Interviewer: The target is a DUF1330 domain-containing protein from Bradyrhizobium: MKTRYSVTLAMLAGFGLGAIAVQGLNAQATPPVYQVVEIEPSDMETYLKDYVPKAQAAIKSAGGKFLAAGGKTTTIEGEPPKPRIVIQQWDSVEKIKAYRDSAAFKELLPLRNKLAKFRSFAVEGLPQ

The starting nanobody, numbered sequentially along its chain, is: QVQLVESGGGSVQPGESLRLSCQASGRIVDFSYMAWYRQAPGKQRELVARISYDGYKIYGDSAWGRFTISRDNTRNTVYLQMTSLNVEDTAVYYCNGILENWREPGEFPIYWGRGTQVTVSS

Modelled complex:
Amino acid sequence: MKTRYSVTLAMLAGFGLGAIAVQGLNAQATPPVYQVVEIEPSDMETYLKDYVPKAQAAIKSAGGKFLAAGGKTTTIEGEPPKPRIVIQQWDSVEKIKAYRDSAAFKELLPLRNKLAKFRSFAVEGLPQ
Amino acid sequence: QVQLVESGGGSVQPGESLRLSCQASGRIVDFSYMAWYRQAPGKQRELVARISYDGYKIYGDSAWGRFTISRDNTRNTVYLQMTSLNVEDTAVYYCNGILENWREPGEFPIYWGRGTQVTVSS
Repeated sequence: MKTRYSVTLAMLAGFGLGAIAVQGLNAQATPPVYQVVEIEPSDMETYLKDYVPKAQAAIKSAGGKFLAAGGKTTTIEGEPPKPRIVIQQWDSVEKIKAYRDSAAFKELLPLRNKLAKFRSFAVEGLPQ
Repeated sequence: QVQLVESGGGSVQPGESLRLSCQASGRIVDFSYMAWYRQAPGKQRELVARISYDGYKIYGDSAWGRFTISRDNTRNTVYLQMTSLNVEDTAVYYCNGILENWREPGEFPIYWGRGTQVTVSS
């Protein structure tokens, strides 16, 4: 992992340019990742009222961006999806794992496990 | 204001079938989730079946294998086809509807019907 500003690059830093990692060099896109979450709540009302607001706040604070959350689905082919679908954009899988290791997630885990079954996975996006 | 109105309840003999209907009135027709619950005298209300807008179905233990939930989004209606009814199915059956992506984030309006009685007795 390399910071976008450091250049340590150093390559020959002895010149006035040596310290400049040129911010523009970090313009090459690191692809985002998209987490798809399939949710089957056992108690839909309690899940929506008690879990969702807390989870959304924690995920946003951790850097997740919601692209879809419980929107109406239309099946184009095959079986209908699970009752509630969430799609989130993250900077990386590592950020997702950091959220899953966080105190905020662990605090929510008992409620999460009580109220719903989850299946989720991340897929790498195209370069932006 | 949205109202949910159940119909199709009644008295039947064991082994017979009934079809319950619940129609939403008012402007909101796109419930994210619709469900049937029931409550027998002296018991807690329990989920019978739930169906998502797109048709994903979940059944409670008491309904599995005997009851079928379906919905017609063009008529804003949810159905419960009950077969092989027995005395333990005697209850008030309630229609339920939940909206998601309501105009105010974090709000999930929930609507209940007044219920329809199903009585199974010989």

Designer: Every structure and change in binding discussed here is a prediction, not a measurement.

Interviewer: What does p.Tyr33Ile do in the binder's CDR1, where tyrosine rests against target Met44 and Pro83?

Designer: Predicted binding is greatly reduced. Isoleucine keeps Met44 but loses Pro83, and binder Glu100 stops packing against target Arg84. It probably lacks tyrosine's reach. The starting sequence remains the template, the best design so far.

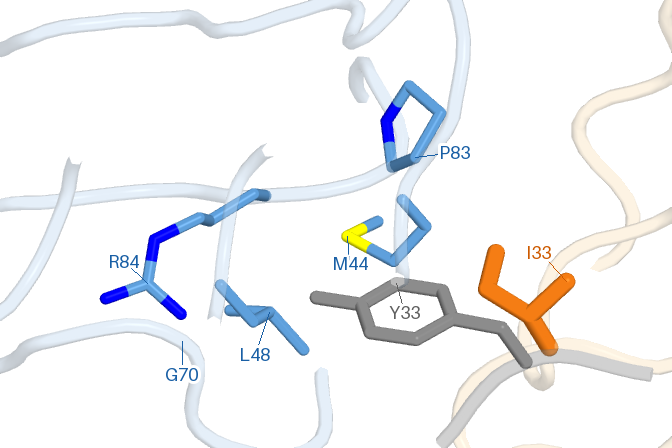
The edit p.Tyr33Ile, with the old side chain gray, the new one orange, and target residues including Met44 and Pro83 blue. Only one of the repeated predictions is pictured each time, with dashes for its possible hydrogen bonds; some don't hold up in repeat predictions, and the text doesn't count them.

Interviewer: Binder Asp30, also in CDR1, forms a salt bridge with target Lys72. What about p.Asp30Glu?

Designer: Predicted binding is essentially unchanged, so the template stays. Glutamate preserves the charge and the bridge, which likely explains the tie, and its backbone hydrogen-bonds to Lys72.

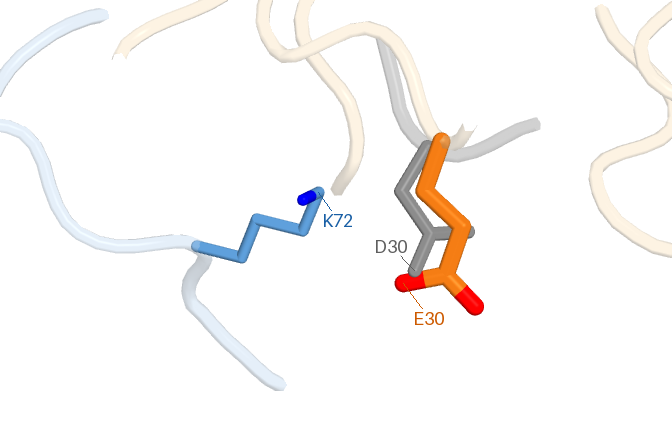
The edit p.Asp30Glu beside target Lys72.

Interviewer: And p.Ser32Asn, at a CDR1 serine with no stable target contact?

Designer: The modelled interface improves, and this variant becomes the template. Asn32 hydrogen-bonds to the backbone of target Gly70 and leans on Lys72, so the longer amide seems to span a gap. Binder Asn96 also gains a hydrogen bond to target Glu45.

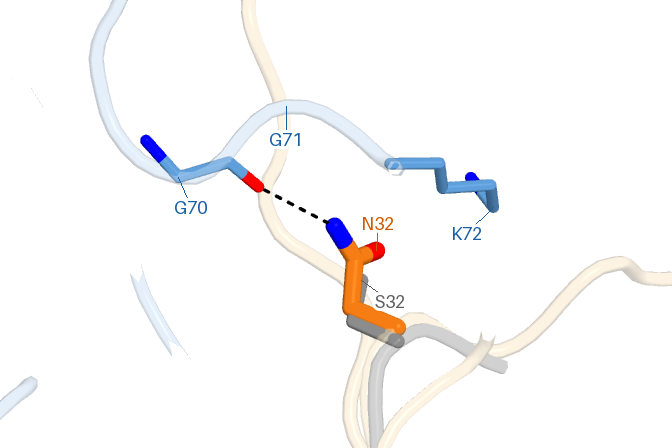
The edit p.Ser32Asn with target Gly70, Gly71 and Lys72.

Interviewer: Binder Tyr33 now touches target Met44, Leu48 and Pro83. What if p.Tyr33Leu comes with p.Asn96Ser, at Glu45's CDR3 partner?

Designer: Computed binding goes down sharply. Leu33 retains only Pro83, and Ser96 loses the Glu45 bond. Either shortening could be responsible.

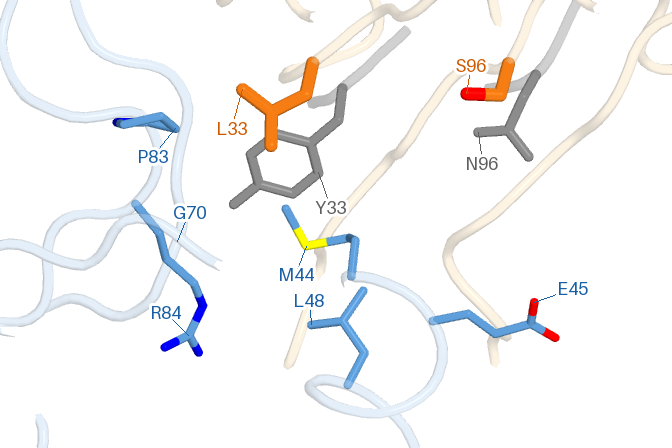
The edits p.Tyr33Leu and p.Asn96Ser near target Met44, Glu45 and Pro83.

Interviewer: In CDR2, Asp54 hydrogen-bonds to target Thr73 and Thr75 and nestles against Thr74 and Pro80. How does p.Asp54His fare with p.Tyr33Val?

Designer: Predicted binding is heavily reduced. No reliable bound arrangement emerges, so contacts cannot explain the loss or assign it to either edit.

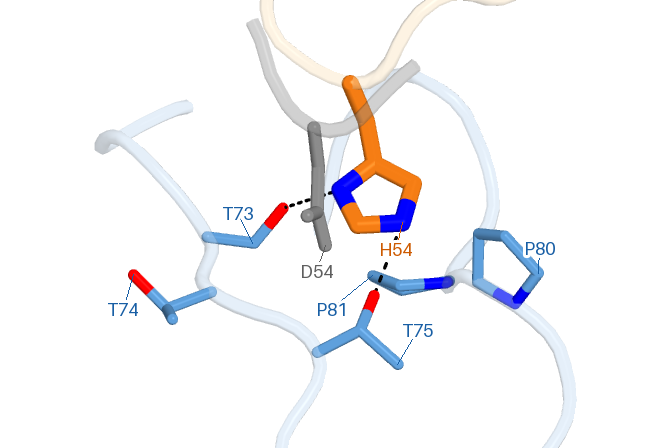
The edit p.Asp54His by target Thr73, Thr74 and Thr75.

Interviewer: Consider p.Tyr53Arg with p.Ile98Val. The CDR2 tyrosine lies against target Lys72, the CDR3 isoleucine against target Met44 and Glu45.

Designer: The modelled interface deteriorates badly, leaving the nanobody's placement uncertain. Arginine might repel Lys72, and valine offers less packing surface, but both explanations are conjecture.

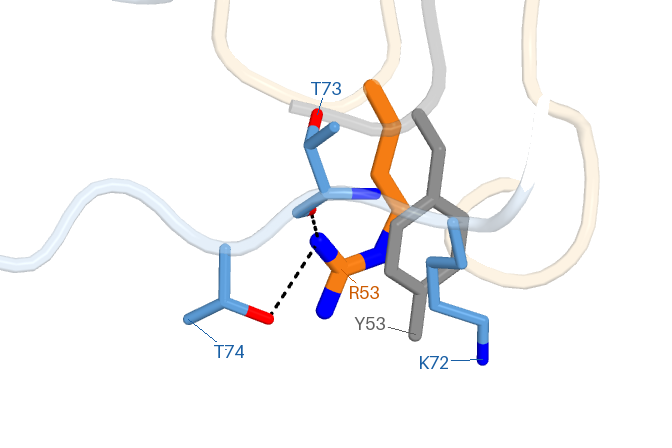
The edit p.Tyr53Arg with target Lys72, Thr73 and Thr74.

Interviewer: What about p.Tyr33Phe, removing the hydroxyl from the ring that meets target Met44, Leu48 and Pro83?

Designer: Computed binding falls steeply. Phenylalanine keeps Met44 and Pro83 but not Leu48, and binder Glu100 again loses its packing with target Arg84. The hydroxyl appears important, although the template shows no hydrogen bond from it to the target.

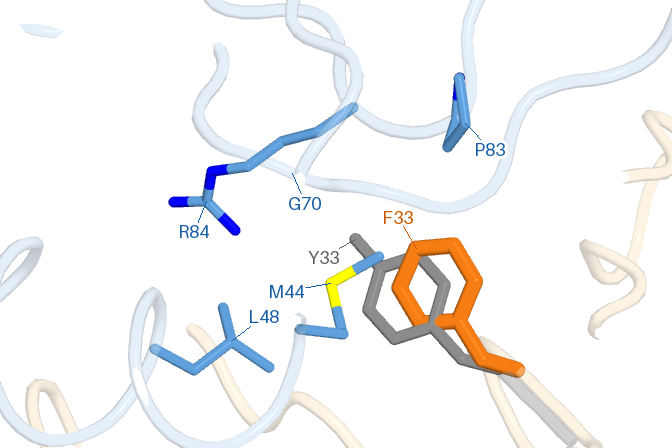
The edit p.Tyr33Phe among target Met44, Leu48, Pro83 and Arg84.

Interviewer: In CDR2, p.Asp54Trp changes the partner of the target threonines, and p.Ile58Val shortens a residue touching target Glu40. What happens together?

Designer: Predicted binding is greatly reduced, with no dependable model of the complex. Tryptophan may be too bulky for that polar loop, though its effect is not isolated.

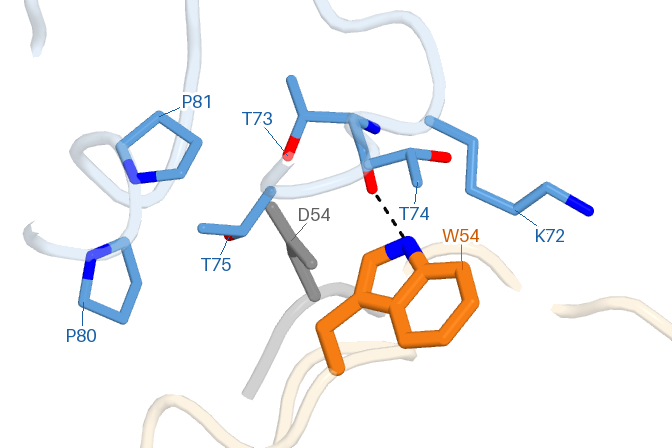
The edit p.Asp54Trp near target Thr73, Thr75 and Pro80.

Interviewer: CDR2's Arg50 touches target Met44 and forms a salt bridge with Glu45. What of p.Arg50Lys plus p.Asp54Asn at the threonine loop?

Designer: Computed binding goes far down, and the binding geometry is unresolved. Lysine lacks arginine's broad hydrogen-bonding head, while asparagine lacks aspartate's charge; either could matter.

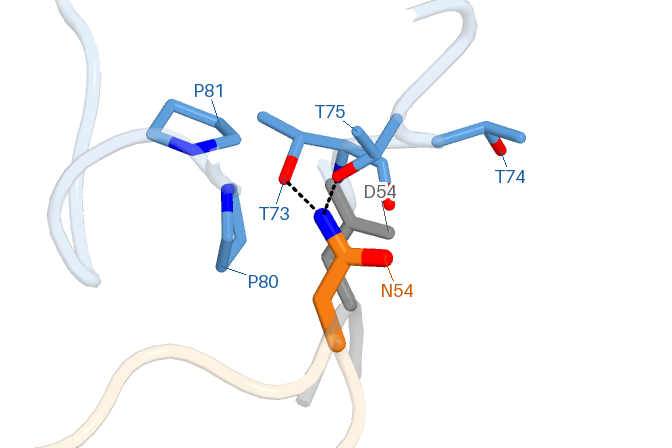
The edit p.Asp54Asn beside target Thr73, Thr74 and Thr75.

Interviewer: And p.Tyr53Val with p.Ile58Met, at the binder's contacts with target Lys72 and Glu40?

Designer: The modelled interface deteriorates markedly. Both replacements keep their partners, although binder Asp30 stops packing against Lys72. The contacts hardly explain so large a loss.

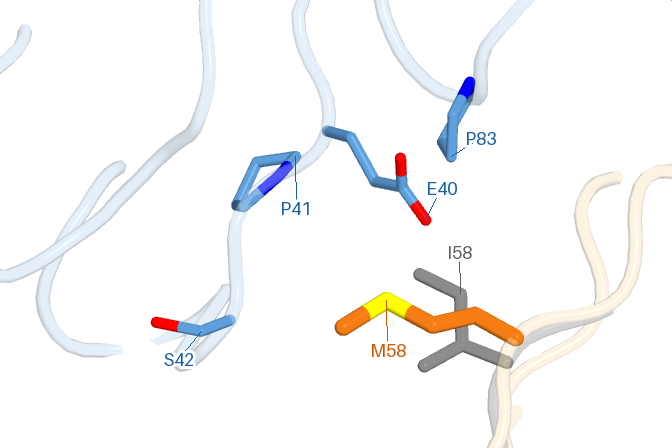
The edit p.Ile58Met near target Glu40 and Pro83.

Interviewer: What does p.Tyr53Gly do alone, removing the ring beside target Lys72?

Designer: Predicted binding is severely reduced, and the nanobody cannot be placed reliably. The ring probably supports lysine's hydrocarbon stem, and glycine may also loosen CDR2.

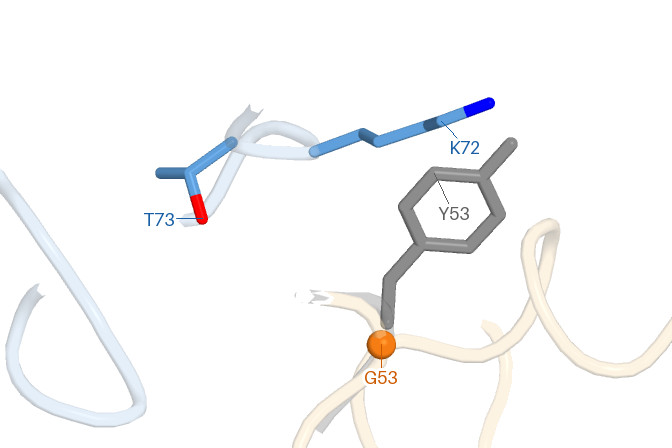
The edit p.Tyr53Gly with target Lys72 and Thr73.

Interviewer: In CDR2, Ser52 touches target Pro83, while Tyr56 hydrogen-bonds to target Glu40 and Lys82 and lies along Pro81 to Pro83. What follows from p.Ser52Ala with p.Tyr56Val?

Designer: Computed binding drops a long way. Ala52 keeps Pro83, and Val56 meets target Pro80 and Pro83 but makes neither hydrogen bond. Those missing bonds plausibly contribute, despite new CDR3 contacts.

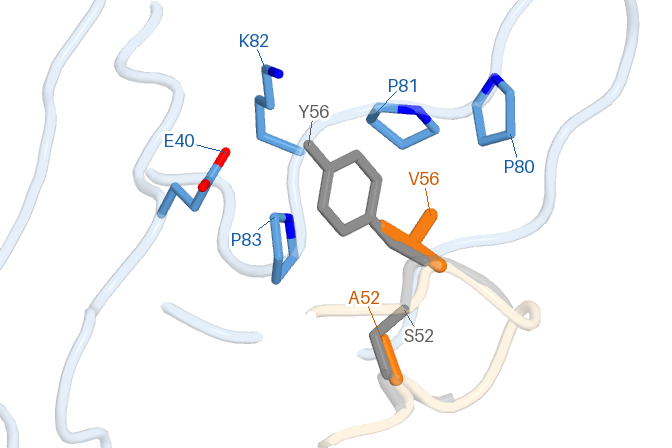
The edits p.Tyr56Val and p.Ser52Ala by target Glu40, Lys82 and Pro83.

Interviewer: CDR3's Glu100 touches target Gly70 and forms a salt bridge with Arg84. Suppose p.Glu100Thr accompanies p.Arg50Lys, beside target Met44 and Glu45?

Designer: There is a large reduction in predicted binding, without a trustworthy bound structure. Threonine cannot form that salt bridge, but the lysine may share the blame.

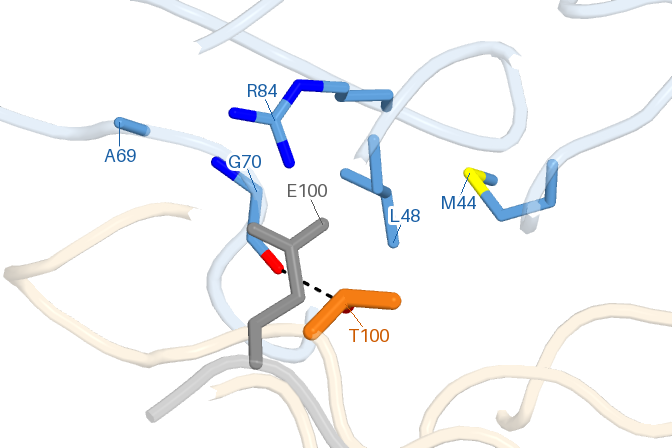
The edit p.Glu100Thr near target Gly70 and Arg84.

Interviewer: In CDR3, Gly106 just grazes target Pro53, and Pro109 has no lasting contact. What about p.Gly106Pro with p.Pro109Glu?

Designer: Computed binding goes up, and both edits enter the template. Pro106 sits against Val52, Pro53 and Gln56 on a target helix, while Glu109 finds no steady partner. Binder Glu104 gains a salt bridge to target Lys60 and binder Phe108 reaches target Lys49, though binder Asn96 loses its bond. Proline at 106 may add packing and stiffen the loop, but neither edit is tested alone.

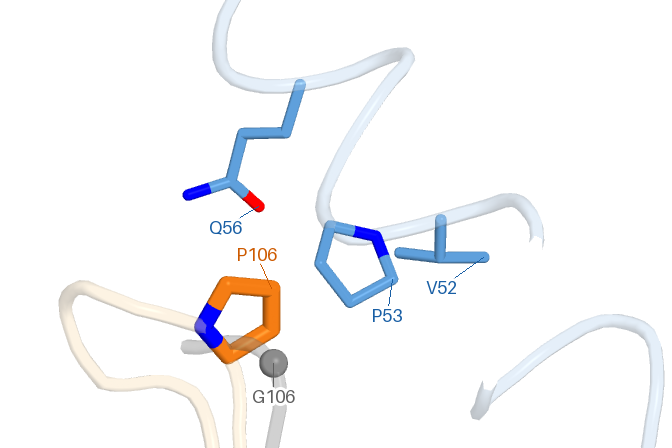
The edit p.Gly106Pro with target Val52, Pro53 and Gln56.

Interviewer: What if p.Asn32Ser restores serine opposite target Gly70 and Lys72, while p.Leu99Glu replaces a CDR3 residue that only brushes Lys72?

Designer: The modelled interface deteriorates greatly. Neither new residue holds a target contact. Losing asparagine's bond to the target backbone probably hurts, consistent with its earlier benefit, though Glu99 may contribute.

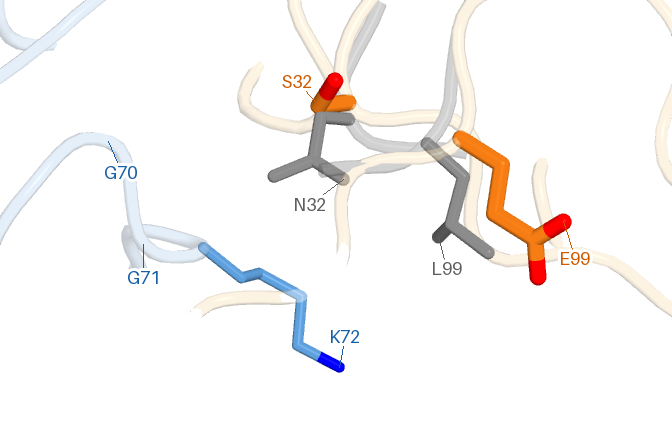
The edits p.Asn32Ser and p.Leu99Glu beside target Gly70, Gly71 and Lys72.

Interviewer: And p.Asp30Glu with p.Ile58Thr, where the old residues contact target Lys72 and Glu40, respectively?

Designer: Predicted binding is improved, making this the template. Glu30 keeps the packing and backbone hydrogen bond to Lys72, while Thr58 only skims target Glu40 and Pro83. Binder Tyr56 gains packing against Glu40, binder Phe108 shifts from target Lys49 to Val52, and binder Ile110 picks up Lys49. Since p.Asp30Glu alone is neutral on the starting template, threonine may help by making room for Tyr56, but the backgrounds differ.

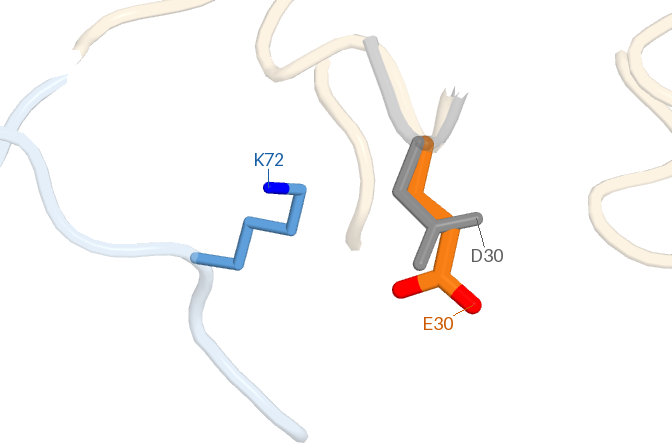
The edit p.Asp30Glu next to target Lys72.

Interviewer: What does p.Asp54Leu do, at the aspartate bonded to target Thr73 and Thr75?

Designer: Computed binding plunges, and no convincing complex forms in the model. Leucine's side chain cannot accept hydrogen bonds, so the loop likely favors a compact carboxylate, which fits every replacement tried here.

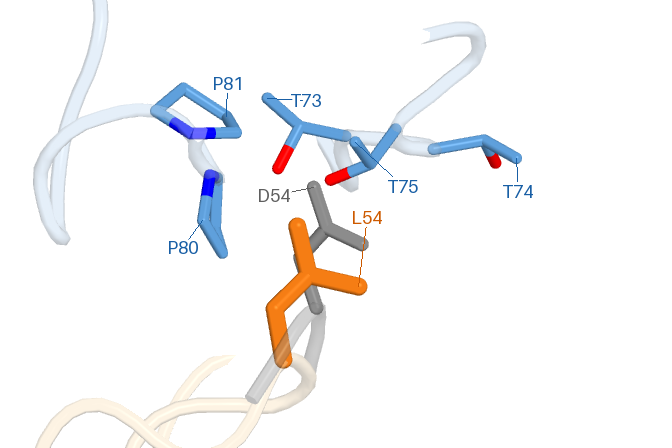
The edit p.Asp54Leu among target Thr73, Thr74, Thr75 and Pro80.

Interviewer: Which design is best overall?

Designer: The template carrying p.Asp30Glu, p.Ser32Asn, p.Ile58Thr, p.Gly106Pro and p.Pro109Glu. Its interface is confidently modelled, and predicted binding is greatly improved over the start. Its sequence is: QVQLVESGGGSVQPGESLRLSCQASGRIVEFNYMAWYRQAPGKQRELVARISYDGYKTYGDSAWGRFTISRDNTRNTVYLQMTSLNVEDTAVYYCNGILENWREPPEFEIYWGRGTQVTVSS

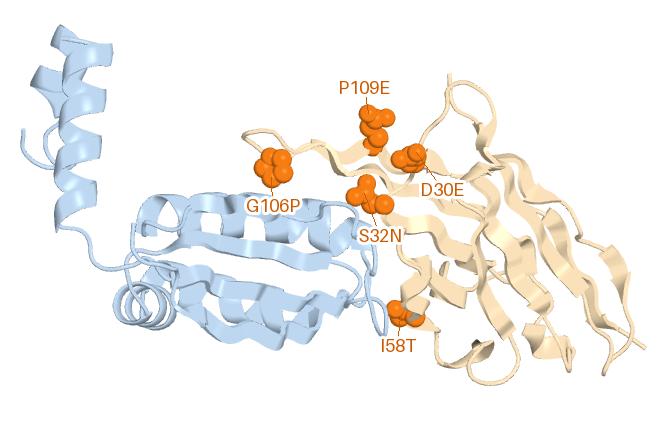
The whole final complex, with the target pale blue, the binder pale orange and side chains that differ from the start as orange spheres.

Interviewer: What does this target want from a binder?

Designer: The predictions favor aspartate at binder position 54 for the target's threonine loop, tyrosine at 33 against target Met44 and Pro83, tyrosine at 53 along target Lys72, and asparagine at 32 reaching the backbone of target Gly70.

Paired edits give less certain support to binder Tyr56 bonding with target Glu40 and Lys82, binder Arg50 beside target Met44, binder Glu100 opposite target Arg84, and binder Pro106 against the target helix. Position 30 accepts either acidic residue, and 58 accommodates a small polar threonine.

The predictions argue against shrinking the tyrosines, even by the hydroxyl at 33, or placing neutral or bulky side chains at 54. They favor preserving those anchors while adding contacts from loop positions that scarcely reach the target.